# Antibody Fv variants against a DUF4351 domain-containing protein

The target was a DUF4351 domain-containing protein from Nostocales.

Target sequence: MRESVIYQDIQQEKALSIVIRQLRRKVGTVPPAQLLKIQALDSTQLDDLAEALLDFSDLTDLEAWLAQNQS

Starting antibody Fv: VH: QVQLVQSGAEVKKPGASVKVSCKAFGYIFNIRNLHWVRQAPGQGLEWVGWISPEEGLTRYAQKFQGRVTMTRDTSISTAYMELSRLRSDDTAVYYCARQNKLNNGPILDYWGQGTMVTVSS VL: DIQMTQSPSSVSASVGDRVTIACQASQSIRNKLNWYQQRPGKAPQLLIYKASNLQSGVPSRFSGSGSGTDFTLTINSLQPEDFATYYCQQSRSSYWTFGGGTKLEIK

Here is the predicted structure of the unmutated complex.
Amino acid sequence: MRESVIYQDIQQEKALSIVIRQLRRKVGTVPPAQLLKIQALDSTQLDDLAEALLDFSDLTDLEAWLAQNQS
Amino acid sequence: QVQLVQSGAEVKKPGASVKVSCKAFGYIFNIRNLHWVRQAPGQGLEWVGWISPEEGLTRYAQKFQGRVTMTRDTSISTAYMELSRLRSDDTAVYYCARQNKLNNGPILDYWGQGTMVTVSS
Amino acid sequence: DIQMTQSPSSVSASVGDRVTIACQASQSIRNKLNWYQQRPGKAPQLLIYKASNLQSGVPSRFSGSGSGTDFTLTINSLQPEDFATYYCQQSRSSYWTFGGGTKLEIK
């Protein structure tokens, strides 16, 4: 059975929600500009962020990760 | 054609500072991070840090924290690396290199010609 | 910082030989490992990205493998132009690091 576009959208939304919650615990409030960048990540990039955030200490770590992964 | 052109060789005394420039051609400067990598004579590559031209965000290797400053002037597509309190073991070729992305993997695809910085009494 | 340890520091080999170069990370970097080649007097050039993917224009005699902490670069049927220094480099962290390099010399 093939995955539908609706199923893929739901999976992405769930993963995004989890990552944003974990980011808030690691770095506190995430500014809207950074949230937009996170929302634009594909599923592979989001998985990478989910792993990288385990090492974050503050918002500047998120900013650096996003700058590096958008270039 | 993508090209990174660096400033010329420098000879400095210990305790001085040096500022190396890297001018970018052939691409939109703001959308690619720039890295600085040095190589002492006969030695390996040593990562110094990177700058995001759009945001001015930087990361420096721990051994250079407090001595290196990376800046840029987006109006002339030029990045700078300044290293202060120079000592003889800072003698090296300093490269700038452009970050690119291949299948979501960051890499350095274009390198400047290198700038020799010699620190001697 | 994530330390990258290359071995051997140098290797002497003949044209046509198979050469394997190792790179070890101090903690898992998954597949975030690149290989660069530096010919004498030249800036480095990318060979392999994400542990095993050949950059465009790189001959198929080059291959990379590994994940986590242990990685290898293999050169099959060594050619004269392959005598150079090879560096691994991790991009898992926003603080990059290079290995110490492996100099490949003609025997």
């Amino acid at each position: 059975m093939r995955e539908s576009v609706i199923y893929q959208d739901i999976q992405q939304e769930k993963a995004l929600s989890i990552v944003i919650r974990q980011l808030r615990r690691k770095v506190g409030t995430v500014p809207p500009a950074q949230l937009l960048k996170i929302q634009a990540l594909d599923s592979t990039q989001l998985d990478d962020l989910a792993e990288a955030l385990l090492d974050f200490s503050d918002l500047t770590d998120l900013e650096a990760w996003l700058a590096q992964n958008q270039s | 054609q993508v090209q990174l052109v660096q400033s010329g060789a420098e000879v400095k005394k210990p305790g001085a500072s040096v500022k190396v420039s890297c001018k970018a051609f052939g691409y939109i400067f703001n959308i690619r991070n720039l890295h600085w990598v040095r190589q002492a004579p006969g030695q390996g590559l040593e990562w110094v840090g990177w700058i995001s031209p759009e945001e001015g965000l930087t990361r420096y290797a721990q051994k250079f924290q407090g001595r290196v400053t990376m800046t840029r002037d987006t109006s002339i597509s030029t990045a700078y690396m300044e290293l202060s309190r120079l000592r003889s073991d800072d003698t090296a070729v300093y490269y700038c290199a452009r970050q690119n992305k291949l299948n979501n993997g960051p890499i350095l695809d274009y390198w400047g010609q290198g700038t020799m910085v010699t620190v001697s009494s | 910082d994530i330390q990258m340890t290359q071995s051997p520091s140098s290797v002497s080999a003949s044209v046509g030989d198979r050469v394997t170069i190792a790179c070890q990370a101090s903690q898992s970097i998954r597949n975030k490992l690149n290989w660069y080649q530096q010919r004498p007097g030249k800036a480095p050039q990318l060979l392999i990205y994400k542990a095993s993917n050949l950059q465009s224009g790189v001959p198929s005699r080059f291959s990379g493998s590994g994940s986590g902490t242990d990685f290898t670069l293999t050169i099959n049927s060594l050619q004269p132009e392959d005598f150079a220094t090879y560096y691994c480099q991790q991009s898992r962290s926003s603080y990059w690091t290079f290995g110490g390099g492996t100099k490949l010399e003609i025997k």

All structures and binding outcomes here were predicted by computation, and none was measured in an experiment.

## The heavy chain and the target's C-terminal end

The first candidate carried H:Lys101Asn in CDR-H3 (H: and L: mark the antibody's heavy and light chains, target residues have no prefix, and each chain is numbered sequentially). For predicted binding, the replacement was highly beneficial. Lysine had hydrogen-bonded to the backbone of Asn69, whereas asparagine bonded to the backbones of Gln68 and Ser71. H:Pro106 and L:Ser91 also engaged Gln68 and H:Asn104 reached Gln45, although H:Asn33 lost Ser71. A short amide that both donates and accepts hydrogen bonds probably suited this stretch of backbone better. This candidate became the parent sequence.

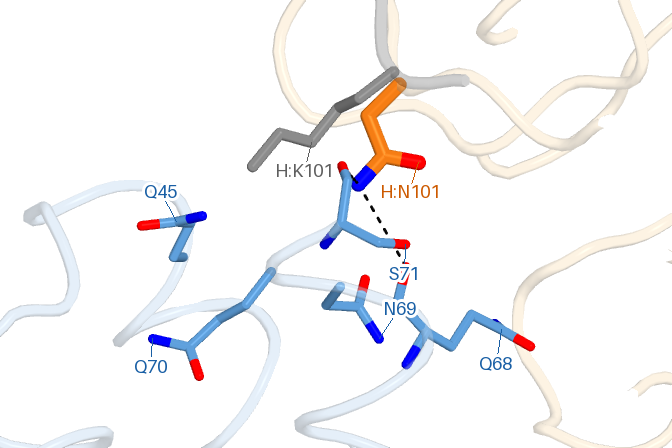
H:Lys101Asn, with the old side chain in gray, the new one in orange, and target residues Gln45 and Gln68 to Ser71 in blue. Throughout, dashed lines are the polar contacts of just the one model drawn; the discussion ignores those that don't recur across predictions.

The binder with H:Phe29Ser, in CDR-H1, was predicted to outbind the parent sequence. Neither side chain made steady contact with the target, so the effect was presumably indirect. Among other shifts, the salt bridge to Lys37 passed from H:Glu55 to H:Glu54, and H:Asn101 bonded to the Gln70 backbone. The serine was kept.

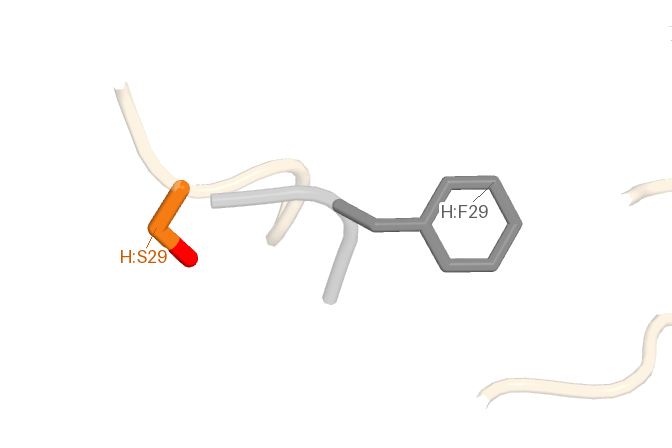
H:Phe29Ser, with the old binder laid onto the new pose and no target residue near enough to draw.

## The acidic patch and CDR-H2

Once L:Arg30Asn and L:Arg92Phe were made together, the modelled interaction was strengthened. In CDR-L1, asparagine only grazed Glu51, against which arginine had rested. In CDR-L3, phenylalanine still lay against Glu51 but gave up salt bridges to Glu51 and Asp55, while L:Gln27 gained a hydrogen bond to Asp55. Exposed salt bridges often add little because water competes for the charges, which may explain why these were dispensable. Both replacements entered the parent sequence, their separate shares unknown.

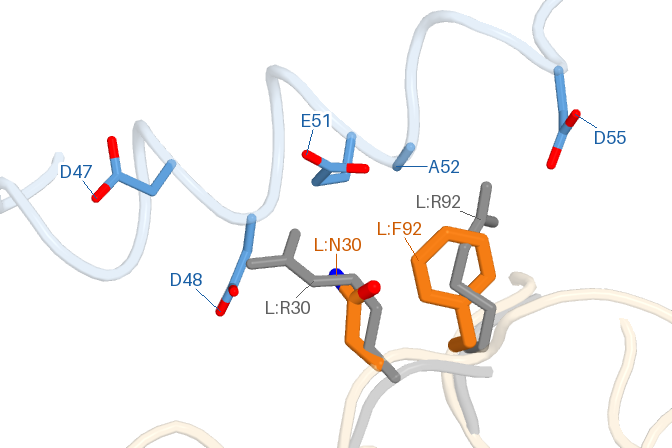
L:Arg30Asn and L:Arg92Phe beside Asp48, Glu51 and Asp55.

Pairing H:Trp50Ile with H:Leu57His in CDR-H2 was severely detrimental to predicted binding. Tryptophan had covered Ala64 and leucine had leaned on Glu63, both in a target helix. The candidate could not be placed reliably, so a loss of nonpolar packing was only a plausible cause. The pair was discarded.

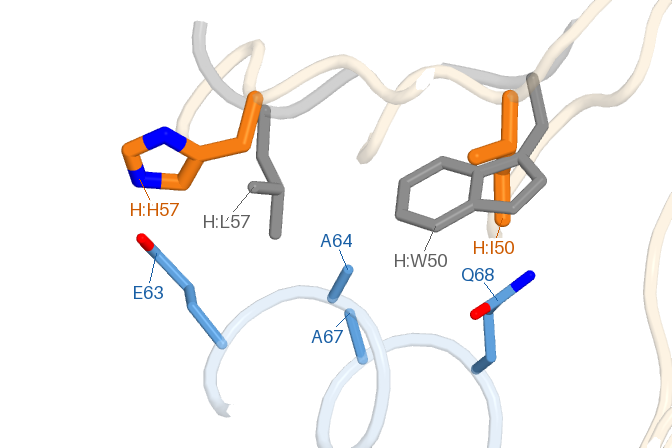
H:Trp50Ile and H:Leu57His with Glu63, Ala64, Ala67 and Gln68.

## The Gln68 helix and its surroundings

The candidate with H:Gln99His and L:Ser94Val roughly matched the parent sequence in computed binding. Histidine kept the CDR-H3 hydrogen bond to the Gln68 backbone, and valine extended serine's contact with Ala64 to Trp65 and Gln68. However, H:Pro106, L:Ser91 and L:Ser93 all let go of Gln68, so gains and losses may have cancelled. Neither replacement was kept.

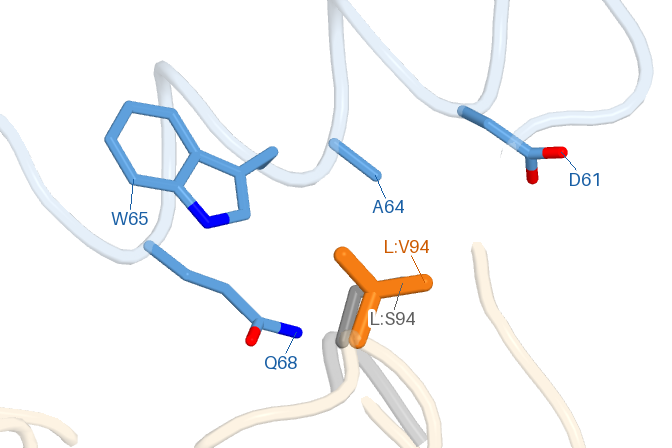
L:Ser94Val near Ala64, Trp65 and Gln68.

With H:Arg32Lys and H:Leu57Ile in place, the predicted interaction was preserved. In CDR-H1, arginine had hydrogen-bonded to the backbones of Gln70 and Ser71, while lysine found no lasting partner. Isoleucine touched Ala64 instead of Glu63. Each replacement retained its position's character, positive or nonpolar, which perhaps explained the tolerance. The parent sequence stayed unchanged.

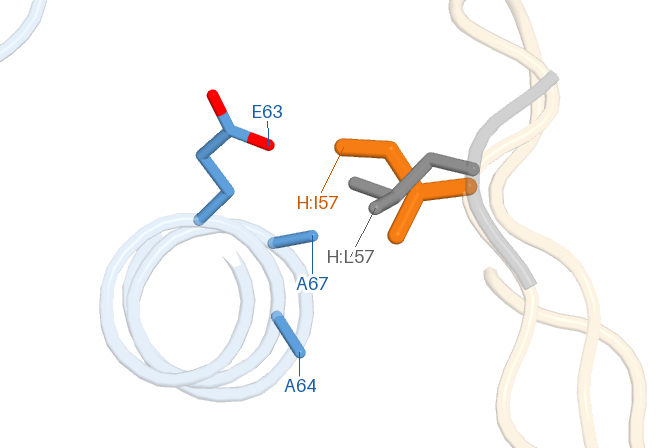
H:Leu57Ile beside Glu63, Ala64 and Ala67.

As far as modelled binding went, H:Leu102Tyr with L:Asn30Arg was neutral. Neither residue at H:102 engaged the target steadily. The restored arginine replaced a glancing contact with salt bridges to Asp48 and Glu51, again suggesting that charge pairing on this patch was worth little. The pair was not adopted.

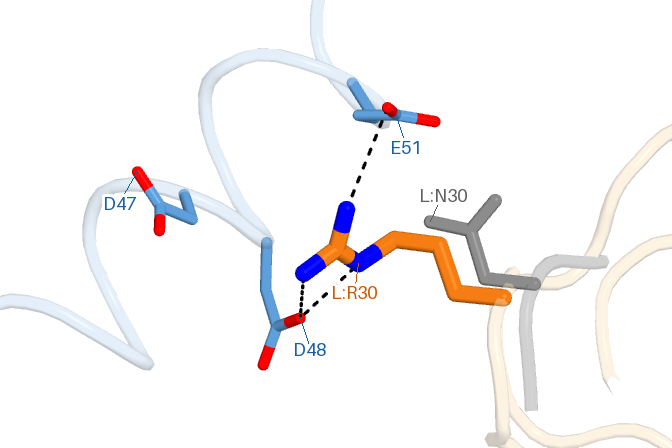
L:Asn30Arg facing Asp47, Asp48 and Glu51.

The binder with L:Phe92Tyr and L:Ser94Gly was predicted to underperform the parent sequence by a wide margin. Both CDR-L3 positions loosened: tyrosine merely brushed Glu51, Ala52 and Asp55, and glycine left Ala64 and only skimmed Gln68. The added hydroxyl or glycine's flexibility could have unsettled the loop, and both were dropped.

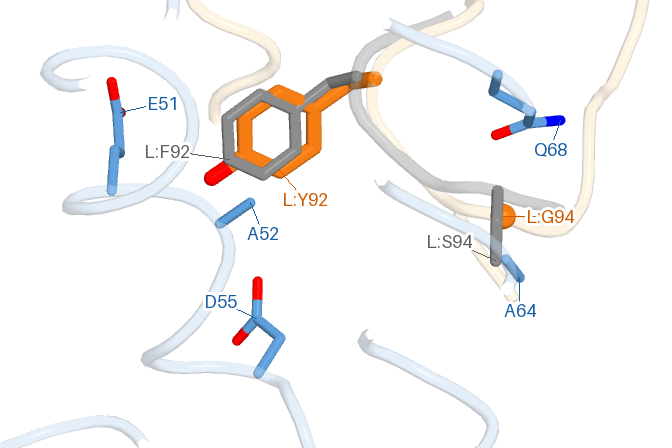
L:Phe92Tyr and L:Ser94Gly with Glu51, Asp55, Ala64 and Gln68.

After L:Ser94Thr alone, the computed interaction remained about as strong as before. Threonine, which adds a methyl group to serine, touched Trp65 and Gln68 as well as Ala64, while H:Arg59 lost a hydrogen bond to Thr60. There seemed to be room for a small branch but no reward, so serine stayed.

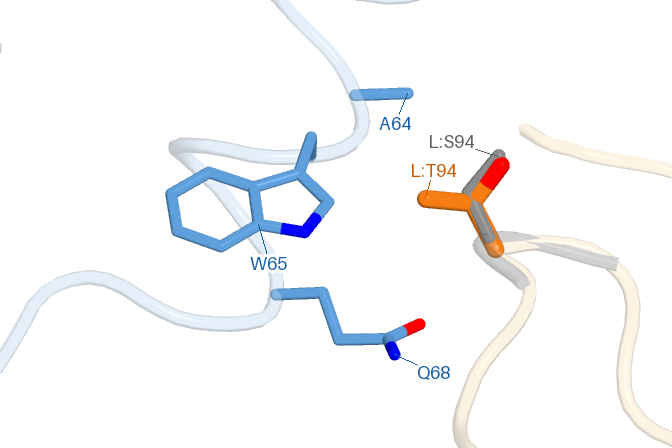
L:Ser94Thr against Ala64, Trp65 and Gln68.

H:Asn104Tyr, in CDR-H3, was neutral for predicted binding. Asparagine had hydrogen-bonded to Gln45, whereas tyrosine bonded to Asp42 and spread over Asp42, Thr44 and Gln45. The ring apparently traded one polar contact for another without profiting from its larger surface, and it was not retained.

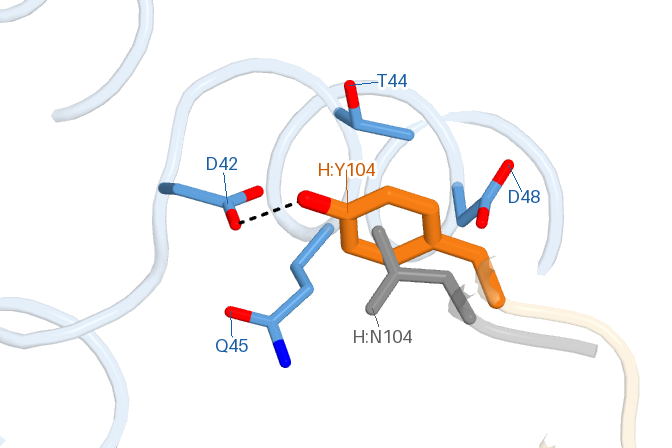
H:Asn104Tyr near Asp42, Thr44 and Gln45.

## The heavy-chain arginines and the light-chain loops

The candidate with H:Arg59Trp fell far below the parent sequence in modelled binding. This CDR-H2 arginine had hydrogen-bonded to the side chain and backbone of Thr60, formed a salt bridge with Asp61 and rested against Ala64. Tryptophan yielded no trustworthy pose and was rejected. A rigid, uncharged ring probably could not reproduce that network.

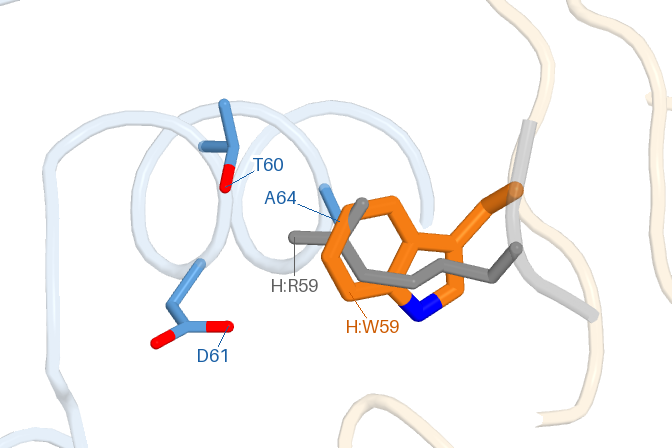
H:Arg59Trp with Thr60, Asp61 and Ala64.

Once H:Arg32Tyr was made, the predicted interaction was undermined. Tyrosine lost arginine's bonds to Gln70 and Ser71 and made no steady contact of its own. Lysine had lost them too, without a net penalty in its pair, so positive charge near the target's C-terminal end may have mattered more than the bonds themselves. Arginine stayed.

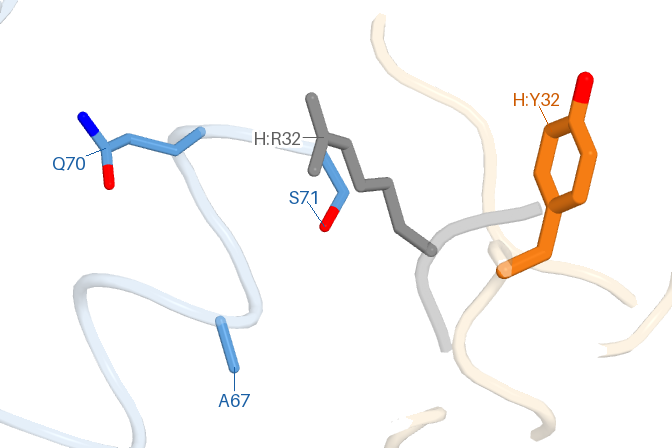
H:Arg32Tyr near Ala67, Gln70 and Ser71.

H:Arg32Gln together with H:Gln99Asn was detrimental to computed binding. Glutamine did not hold Gln70 or Ser71, and the shorter amide at H:99 no longer reached the Gln68 backbone. L:Ser91, L:Ser93 and L:Trp96 also lost contacts with Gln68. Either the missing charge or the looser grip on Gln68 could have been responsible, and the pair was set aside.

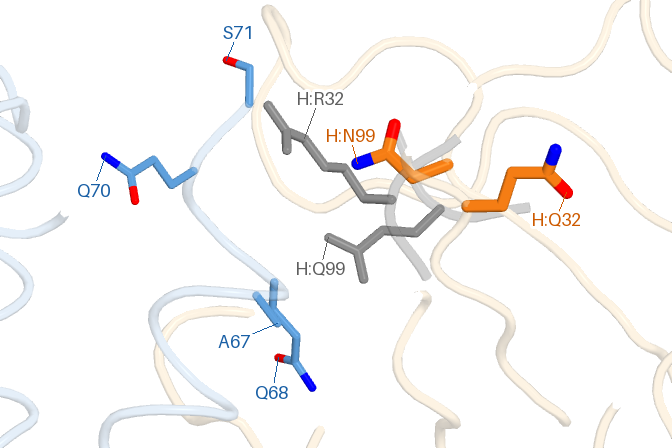
H:Arg32Gln and H:Gln99Asn with Gln68, Gln70 and Ser71.

The binder with L:Ser94Met was expected to underperform the parent sequence greatly. Methionine reached beyond Ala64 to Phe56, Asp61 and Trp65, but H:Glu54 lost Lys37, H:Pro106 lost Gln68 and L:Gln27 lost Asp55. The long side chain may have gained its local contacts by shifting the wider interface. It was not kept.

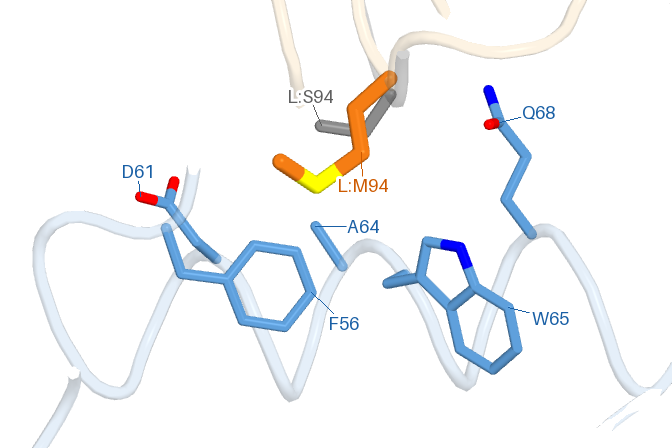
L:Ser94Met among Phe56, Asp61, Ala64 and Trp65.

With H:Arg59Gly, the modelled interaction was badly undermined. Removing the side chain erased its contacts with Thr60, Asp61 and Ala64, and H:Pro106, L:Ser91 and L:Ser93 released Gln68. Since both a bulky and a minimal substitute fared poorly, arginine's particular reach and charge appeared to matter, and it remained.

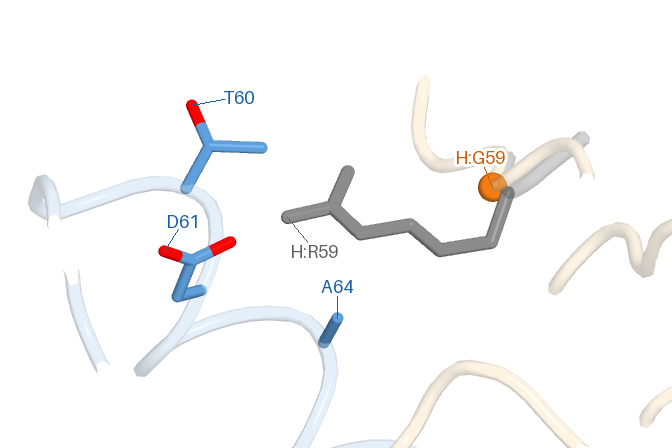
H:Arg59Gly beside Thr60, Asp61 and Ala64.

For predicted binding, L:Ser94Asp was strongly detrimental. Serine had sat against Ala64, but the candidate gave no dependable pose from which to read new contacts. A carboxylate here might have been repelled by Asp61 or been costly to bury. Serine was retained.

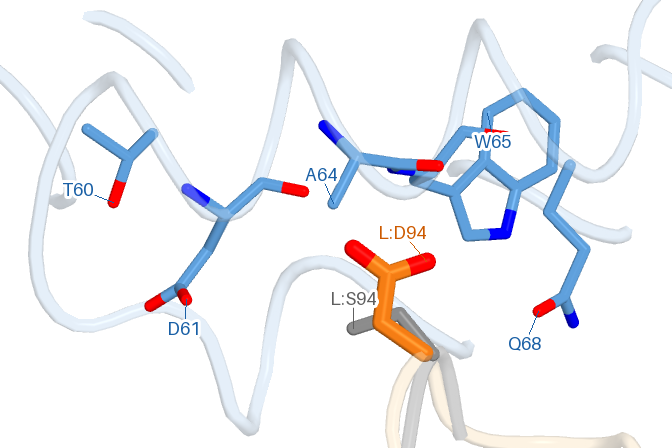
L:Ser94Asp laid onto the earlier design's pose, near Asp61, Ala64, Trp65 and Gln68.

The candidate with L:Gln55Ala about matched the parent sequence in predicted binding. Neither residue at this CDR-L2 position made lasting contact with the target, consistent with a site outside the interface. The replacement was not carried forward.

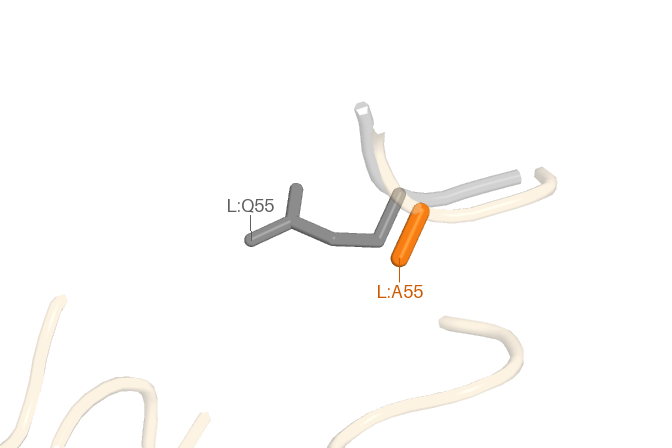
L:Gln55Ala, with no target residue close enough to draw.

## The interface as a whole

The best design combined H:Lys101Asn, H:Phe29Ser, L:Arg30Asn and L:Arg92Phe. It was predicted to bind far better than the starting Fv, with a confidently modelled interface.

Final sequence: VH: QVQLVQSGAEVKKPGASVKVSCKAFGYISNIRNLHWVRQAPGQGLEWVGWISPEEGLTRYAQKFQGRVTMTRDTSISTAYMELSRLRSDDTAVYYCARQNNLNNGPILDYWGQGTMVTVSS VL: DIQMTQSPSSVSASVGDRVTIACQASQSINNKLNWYQQRPGKAPQLLIYKASNLQSGVPSRFSGSGSGTDFTLTINSLQPEDFATYYCQQSFSSYWTFGGGTKLEIK

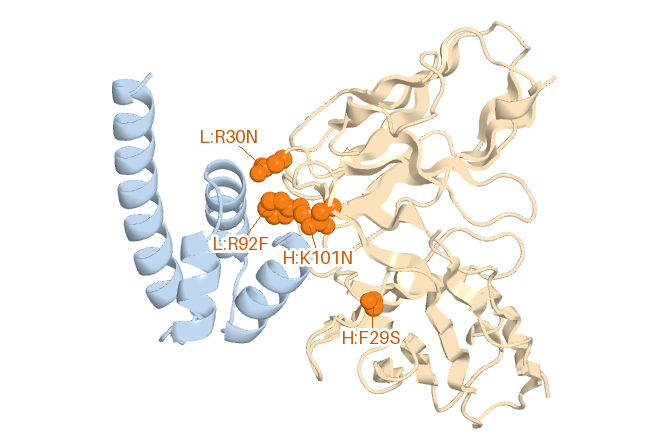
The whole final complex, with the target in pale blue, the binder in pale orange and the side chains that differ from the start as orange spheres.

The predictions favored a binder that surrounded Gln68, using amides at H:99 and H:101 for its backbone, supported by H:Pro106, L:Trp96 and the CDR-L3 backbone. They also favored arginine at H:59 facing Thr60 and Asp61, a positive side chain at H:32, and serine over phenylalanine at H:29. Small, uncharged serine or threonine suited L:94. Paired replacements pointed, less certainly, to tryptophan at H:50, an aliphatic residue at H:57 and phenylalanine at L:92.

The predictions argued against removing H:Arg59, neutralizing H:32, or placing a long or acidic side chain at L:94. Glycine there also fared poorly when paired with tyrosine at L:92. Extra salt bridges to the acidic patch and a larger side chain at H:104 brought no computed advantage, so added contacts alone were a poor guide to a better design.